Student: The target is the putative type IV secretion lipoprotein VirB7 from Flavobacterium: MKKIVLLTLFLLTLTGCSIDDDQPNYSYEVLPIDSYILPQSFTLGQTYEIKLKYKKPSDCHSFQGIYYDKNLNVRTIGIQTTVLESTNCKPLTTEPIEVSFNFYVTNTGSYIFKFYKGEDANGQNIFEEVEIPVTN

The starting nanobody is: QVQLVESGGGLVQAGGSLRLSCAASGIDISRFVMAWYRQDPGKQRALVARIPNLDQTQYDDSVKGRFTISRDNAKNTVHLQMNSLKPEDTAVYYCNAINFLDKTNYWGQGTQVTVSS

A model of the two together, with the target as the first chain:
């Protein structure tokens, strides 16, 4: 019985190749930040909800999270998506979508937020930088 | 050089559990979106679970409530806890790391998971 089940599993894996040919493929795409809301200053030890908006380019894009890189006082922000690889994707002209994250202020001095704005003609990343001072 | 090394795969009976581990070297995983993918024979790799930098976890619908992705940035490891395993979970499981700023995308060599009924 167990050996027959093992042989059956082997046969099913061979037949699975033809069945699995229809599985969708997807890719990864980072979307630019359309807009953001930041205070003029942070208070040390406080937590702030940082609100962002982005535009969804097609109905094949799916939000996967906020990209957030921490390097000293620099915070780099982008929108992570997956894109279903399909010939049937429809372009969208929708209102920007709001997402947010909580930001806990631990550094003195200031923070530099780098918001991803897309790529230039040479394929280099464009950022909009905003410096926010920290007060006690 | 960058390496992602999966471990913890094997043969398990349906209803059982496995815990996959992905040990990274040559990168700091705290700067990466980490994921597990699986590949059935003759198919493309399919997302199982993703954990972005802010730990906004995402799961394929077929594994929600059964699988849990986690990361340990101090040990530079990512894990996939797989509970209530089913024969259809049989696949090679791959660890993946992506950084959108420098457009790097790294894959492990995979670990086989086989679920018998």
């Amino acid at each position: 019985m167990k050996k027959i089940v093992l042989l059956t599993l082997f046969l099913l894996t061979l037949t699975g190749c033809s069945i699995d040919d229809d599985q969708p493929n997807y890719s990864y795409e980072v979307l630019p930040i359309d807009s953001y809301i930041l205070p003029q200053s942070f208070t040390l030890g406080q937590t702030y909800e940082i609100k962002l908006k982005y535009k969804k380019p097609s109905d094949c894009h799916s939000f996967q999270g906020i990209y957030y890189d921490k390097n000293l006082n620099v915070r780099t922000i982008g929108i992570q998506t997956t894109v279903l690889e399909s010939t049937n994707c429809k372009p969208l002209t929708t209102e920007p979508i709001e997402v947010s994250f909580n930001f806990y202020v631990t550094n003195t001095g200031s923070y530099i937020f780098k918001f991803y704005k897309g790529e230039d003609a040479n394929g280099q990343n464009i950022f909009e930088e905003v410096e926010i001072p920290v007060t006690n | 050089q960058v390496q992602l090394v999966e471990s913890g795969g094997g043969l398990v009976q349906a209803g059982g559990s496995l815990r996959l581990s992905c040990a990274a070297s040559g990168i700091d995983i705290s700067r990466f979106v980490m994921a597990w993918y699986r590949q059935d024979p003759g198919k493309q790799r399919a997302l199982v679970a993703r954990i972005p930098n802010l730990d906004q976890t995402q799961y394929d619908d077929s594994v929600k409530g059964r699988f849990t992705i986690s990361r340990d940035n101090a040990k530079n490891t990512v894990h996939l806890q797989m509970n209530s395993l089913k024969p259809e979970d049989t696949a090679v499981y791959y660890c993946n790391a992506i950084n959108f700023l420098d457009k790097t995308n790294y894959w492990g060599q995979g670990t086989q998971v086989t679920v018998s009924s």

How does it sit?

Tutor: Every structure and effect here is predicted, with no measured binding behind it. Numbering is sequential along each chain, not an antibody scheme. The nanobody lies against the target's strands. In CDR1, R31 forms a salt bridge with target D69. CDR2 covers target Q64 and I66 through Y68, while CDR3 rests on target Y28, V30 and Y67.

Student: How would Q58K change engagement with the target?

Tutor: Predicted engagement stays about the same, so the starting design remains our template, the best so far. In CDR2, Q58 lies against target Q64. Lysine hardly reaches it and the pose shifts, suggesting that this contact is dispensable here.

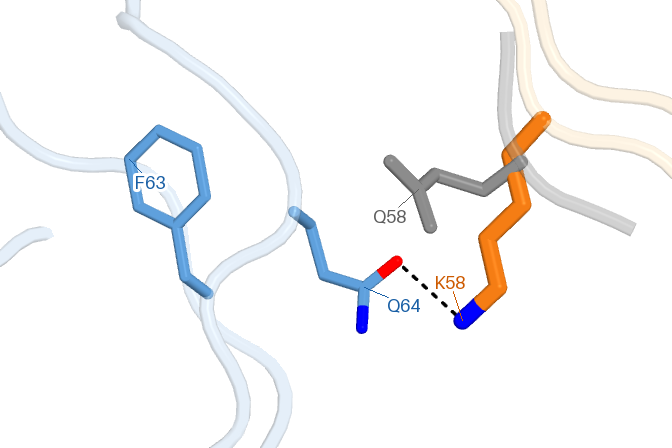
Q58K beside target F63 and Q64, with the old side chain gray, the new one orange and target residues blue. These views use one predicted model apiece and draw its polar contacts as dashes; the text follows the consensus of the predictions, so the two can differ.

Student: Is L101T worth synthesizing for tighter binding?

Tutor: No, it is predicted to bind worse. Binder L101, in CDR3, nestles against target Y67, T76 and F127. The variant has no reliable pose; threonine may be too short and polar for this patch.

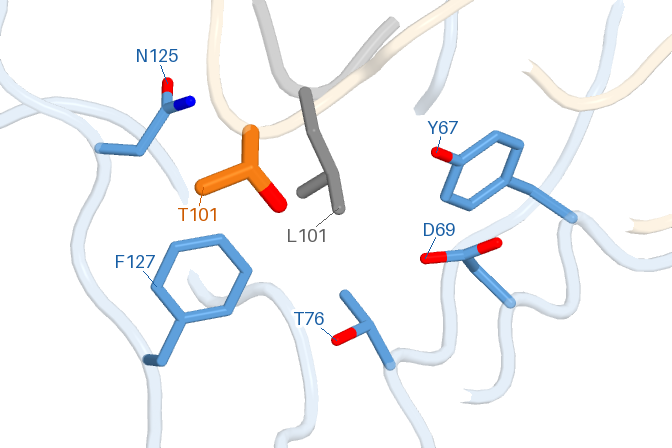
L101T with target Y67, T76 and F127.

Student: Is L101S harmful or helpful?

Tutor: Harmful, according to the prediction, and again the placement is uncertain. Serine could still offer leucine's backbone hydrogen bond to target N125, so lost hydrophobic bulk is the likelier cause.

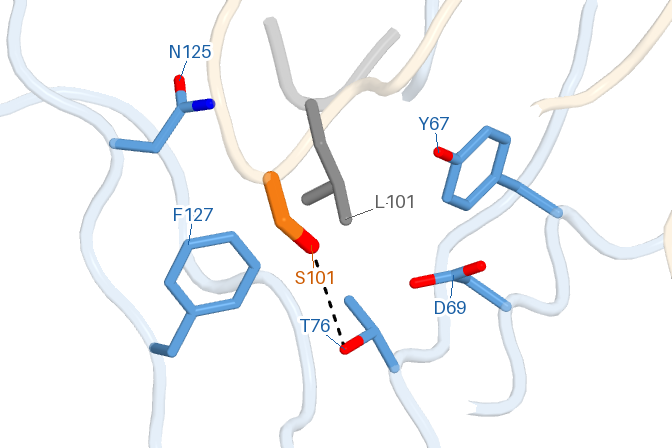
L101S with target Y67, N125 and F127.

Student: Does F100L hurt binding?

Tutor: Yes, predicted binding suffers. In CDR3, F100 presses on target V30 and Y67. Leucine gives no dependable pose, which suggests that a flat aromatic ring supplies something hydrophobicity alone does not.

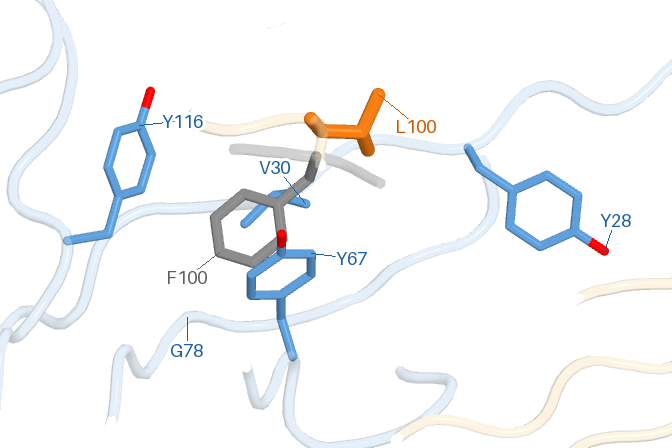
F100L with target Y28, V30 and Y67.

Student: Would K103I count as affinity-maturing?

Tutor: No, predicted affinity erodes sharply. Isoleucine cannot make the salt bridge from binder K103 to target E119, and no clear pose emerges. That charge pair may help anchor CDR3.

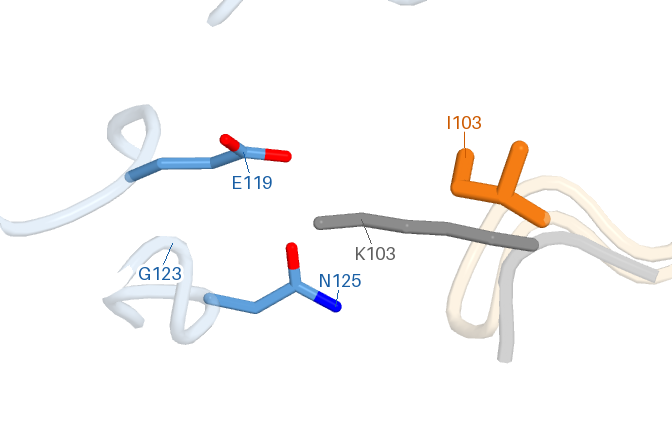
K103I laid onto the template's pose, near target E119 and N125.

Student: If we introduce R31H+F100L, should the binder improve?

Tutor: No, expect a decline, with no settled pose. Mostly neutral histidine is a poor substitute for arginine opposite target D69, but F100L is harmful alone, so histidine's share is unclear.

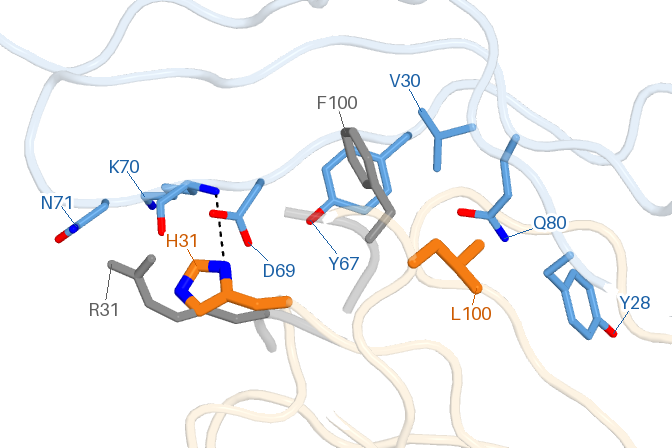
R31H+F100L with target V30, Y67 and D69.

Student: What would L54W+L101D do to engagement?

Tutor: It greatly weakens modelled engagement, leaving the placement unresolved. In CDR2, L54 fits against target I66, Y68 and F101, where tryptophan may be too large. Aspartate brings charge to the hydrophobic patch under binder L101. Either could be responsible.

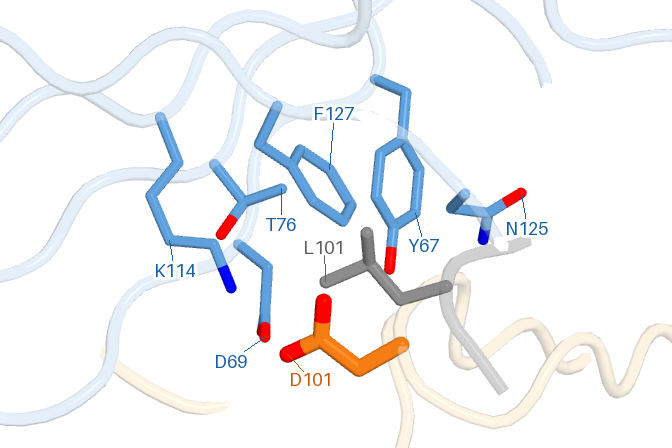
L101D with target Y67, T76 and F127.

Student: Is Q56E+D102L worth making?

Tutor: Probably not; predicted binding looks unchanged. The pose shifts and binder Q56's hydrogen bond to the backbone of target I66 disappears. Binder position 102 makes no lasting contact as either residue.

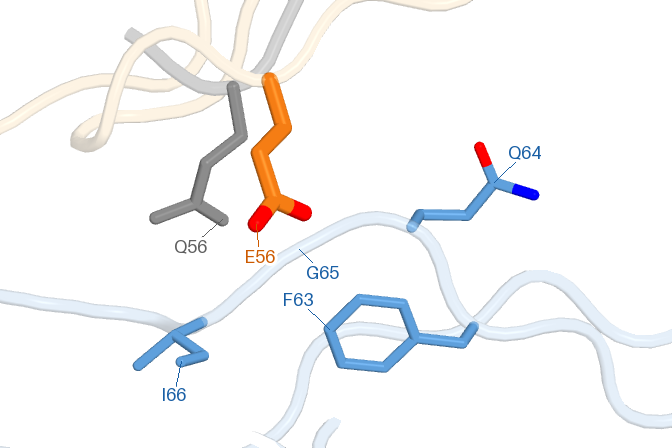
Q56E with target G65 and I66.

Student: Is R31Y helpful or harmful?

Tutor: Very harmful in the prediction. Binder R31 lies along target D69 and N71, its backbone hydrogen-bonded to target Y67. Tyrosine gives no trustworthy pose, perhaps because it both removes the salt bridge and adds a rigid ring.

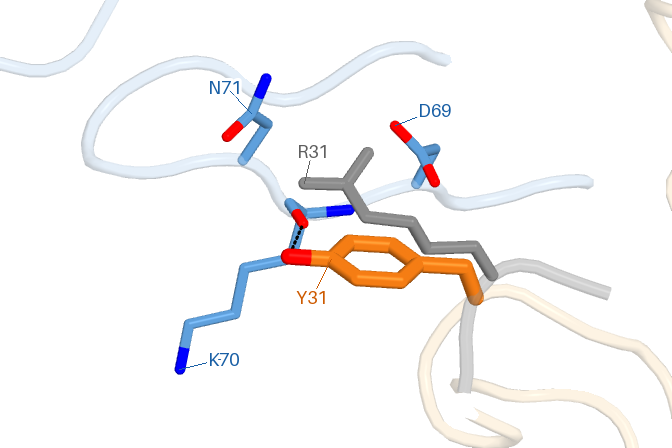
R31Y with target D69, K70 and N71.

Student: Does R31T+I98V hurt binding?

Tutor: No, it helps predicted binding and becomes the template. Binder T31 touches target Y67 and D69 without a salt bridge, and V98 in CDR3 keeps isoleucine's contact with target Y28. The pose shifts: binder N53 gains a hydrogen bond to target Q80, and F100 reaches target Q64 and T81. In exchange, N53 leaves target Y68, while binder R50 loses its hydrogen bond to target Q64 and Q58 its contact there. The new seating may explain the gain, but neither change can take sole credit.

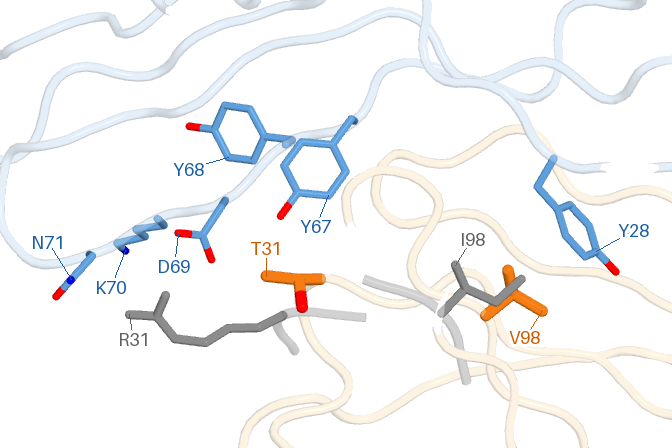
R31T+I98V with target Y28, Y67 and D69.

Student: Would N53L+F100R mature affinity?

Tutor: No, computed affinity falls steeply, and no convincing pose remains. Leucine cannot hydrogen-bond through its side chain to target Q80, and arginine puts charge where the ring lies among target Y28, Q64, Q80, T81 and T82. Their effects cannot be separated.

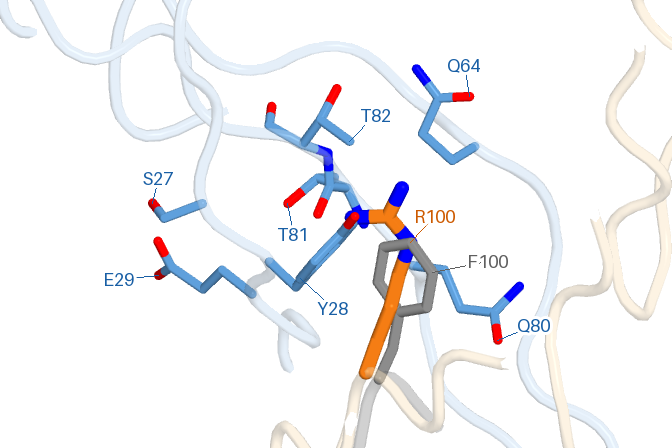
F100R laid onto the template's pose, near target Y28, Q64 and T82.

Student: Should we expect improvement from N105R?

Tutor: No, expect a large decline. In CDR3, N105 only grazes target Y28, so its contacts do not explain why the variant lacks a reliable pose.

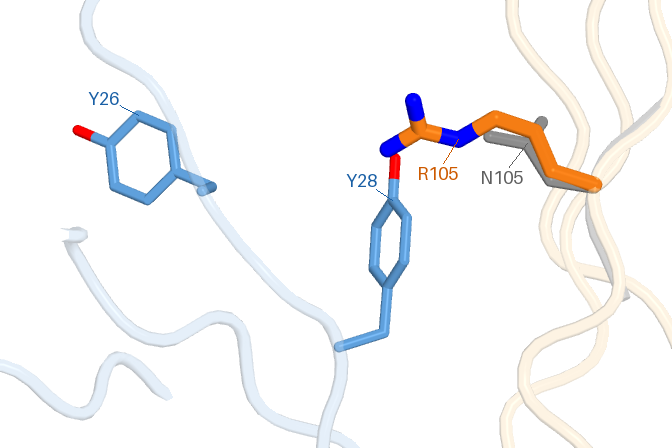
N105R laid onto the template's pose, near target Y26 and Y28.

Student: How would N105L affect engagement?

Tutor: Predicted engagement is far weaker, and the pose is again uncertain. Since charged and hydrophobic replacements both fare badly, asparagine may support the loop's shape, or larger residues may not fit.

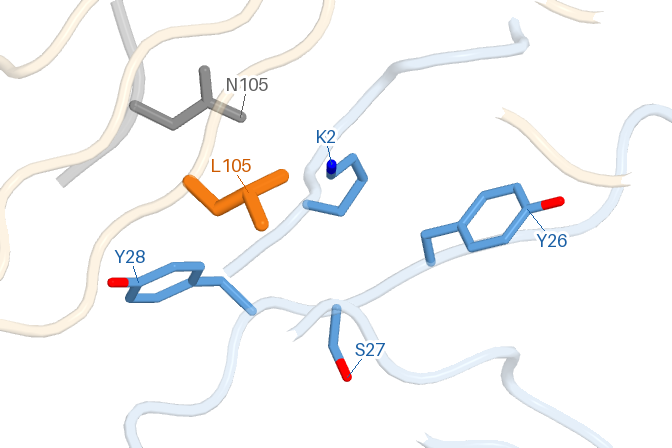
N105L with target Y26, S27 and Y28.

Student: Is N53Q worth synthesizing?

Tutor: Yes, likely so: predicted binding is far better, and it becomes the template. Glutamine keeps the hydrogen bond to target Q80 with one more methylene. That reach may let CDR2 settle, since binder R50 regains its hydrogen bond to target Q64, and Q56 its bond to the backbone of target I66. Framework Q44 also meets target Q23.

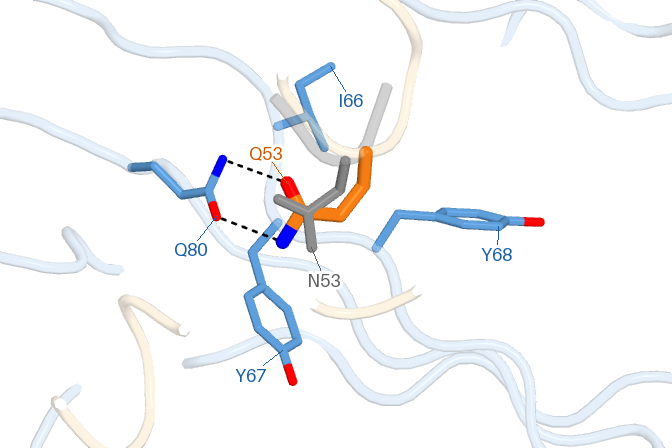
N53Q with target Y68 and Q80.

Student: Is the reversal T31R harmful or helpful?

Tutor: Helpful, as modelled, and it joins the template. Threonine merely rests against target D69, whereas arginine restores the salt bridge, a plausible source of the gain. Binder K103 also picks up contact with target Y28. A change that arrives in a successful pair can thus be worth undoing later.

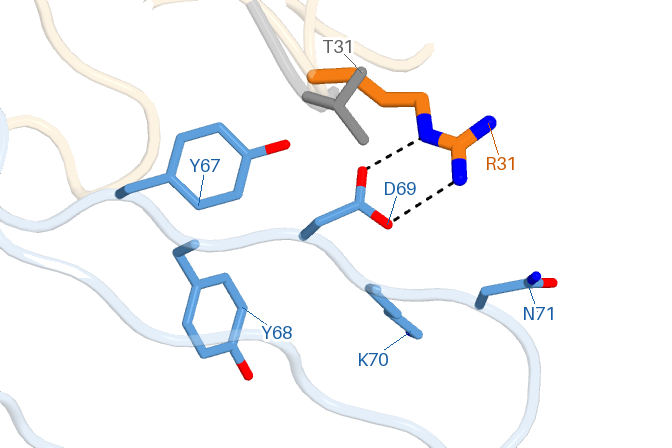
T31R with target D69 and N71.

Student: Does P52D+Q56E hurt binding?

Tutor: Yes, predicted binding drops. In CDR2, P52 and Q56 both lie against target G65. Aspartate only brushes that strand, and glutamate loses steady contact, including the bond to target I66's backbone. Glutamate lacks glutamine's hydrogen-bond donor, which may matter, though either change could carry the cost.

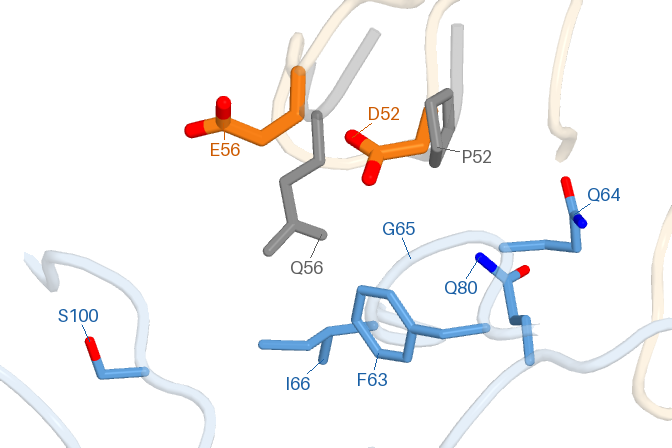
P52D+Q56E with target Q64, G65 and I66.

Student: Would F100K be affinity-maturing?

Tutor: No, expected affinity erodes badly. Lysine touches target Y28 and V30 and hydrogen-bonds to Y28's backbone, but abandons target Q64, Q80, T81 and T82. Binder K103 also loses target Y28. One new bond apparently cannot replace the ring's broad packing.

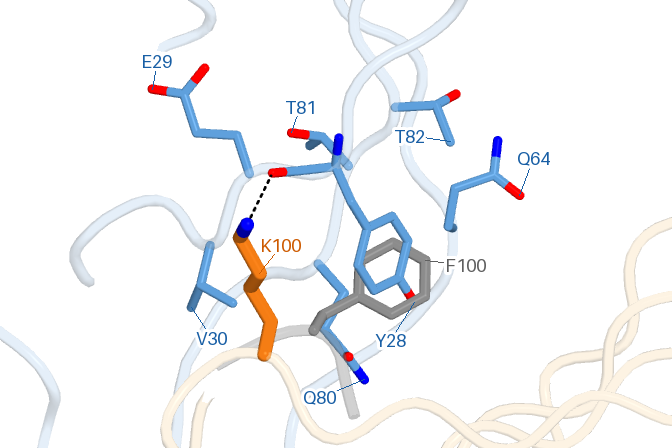
F100K with target Y28, V30 and Q80.

Student: If we introduce P52K, should the binder improve?

Tutor: No, expect a decline. Lysine trades proline's contact with target G65 for packing and a hydrogen bond at target Q64. Binder R31 adds packing against target D69, but Q56 loses its bond to target I66. Compact, rigid proline may hold CDR2 in a more useful shape.

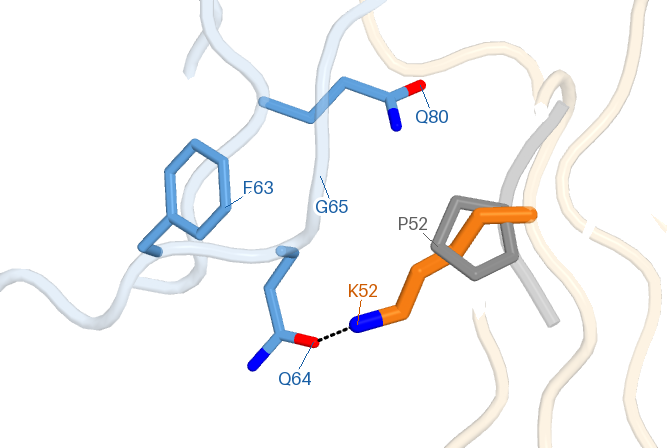
P52K with target Q64 and G65.

Student: Which design is best overall?

Tutor: The one carrying N53Q+I98V, with R31 restored. It has a confidently modelled interface and is predicted to bind far better than the start: QVQLVESGGGLVQAGGSLRLSCAASGIDISRFVMAWYRQDPGKQRALVARIPQLDQTQYDDSVKGRFTISRDNAKNTVHLQMNSLKPEDTAVYYCNAVNFLDKTNYWGQGTQVTVSS

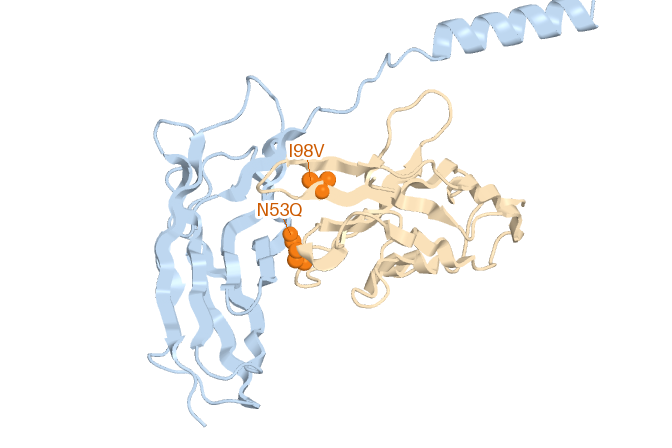
The final complex, target pale blue and binder pale orange, with the side chains from N53Q+I98V as orange spheres.

Student: What does this target want from a binder?

Tutor: The predictions favor an aromatic ring at binder position 100, spread across target Y28, Q64 and Q80 through T82. They favor leucine at 101, which ends up against target V30, Y67 and Y116. Binder L54 covers target I66, Y68 and F101, and V98 meets target Y28, though neither position is varied alone.

Around this packing, they favor arginine at 31 for target D69, glutamine at 53 for target Q80, and proline at 52 against target G65. Binder R50, Q56 and Q58 add hydrogen bonds along the target strand from F63 to I66.

They disfavor leucine or positive charge at binder position 100, small polar residues at 101, tyrosine at 31, lysine at 52 and isoleucine in place of K103. They also favor keeping N105, despite how little it touches the target.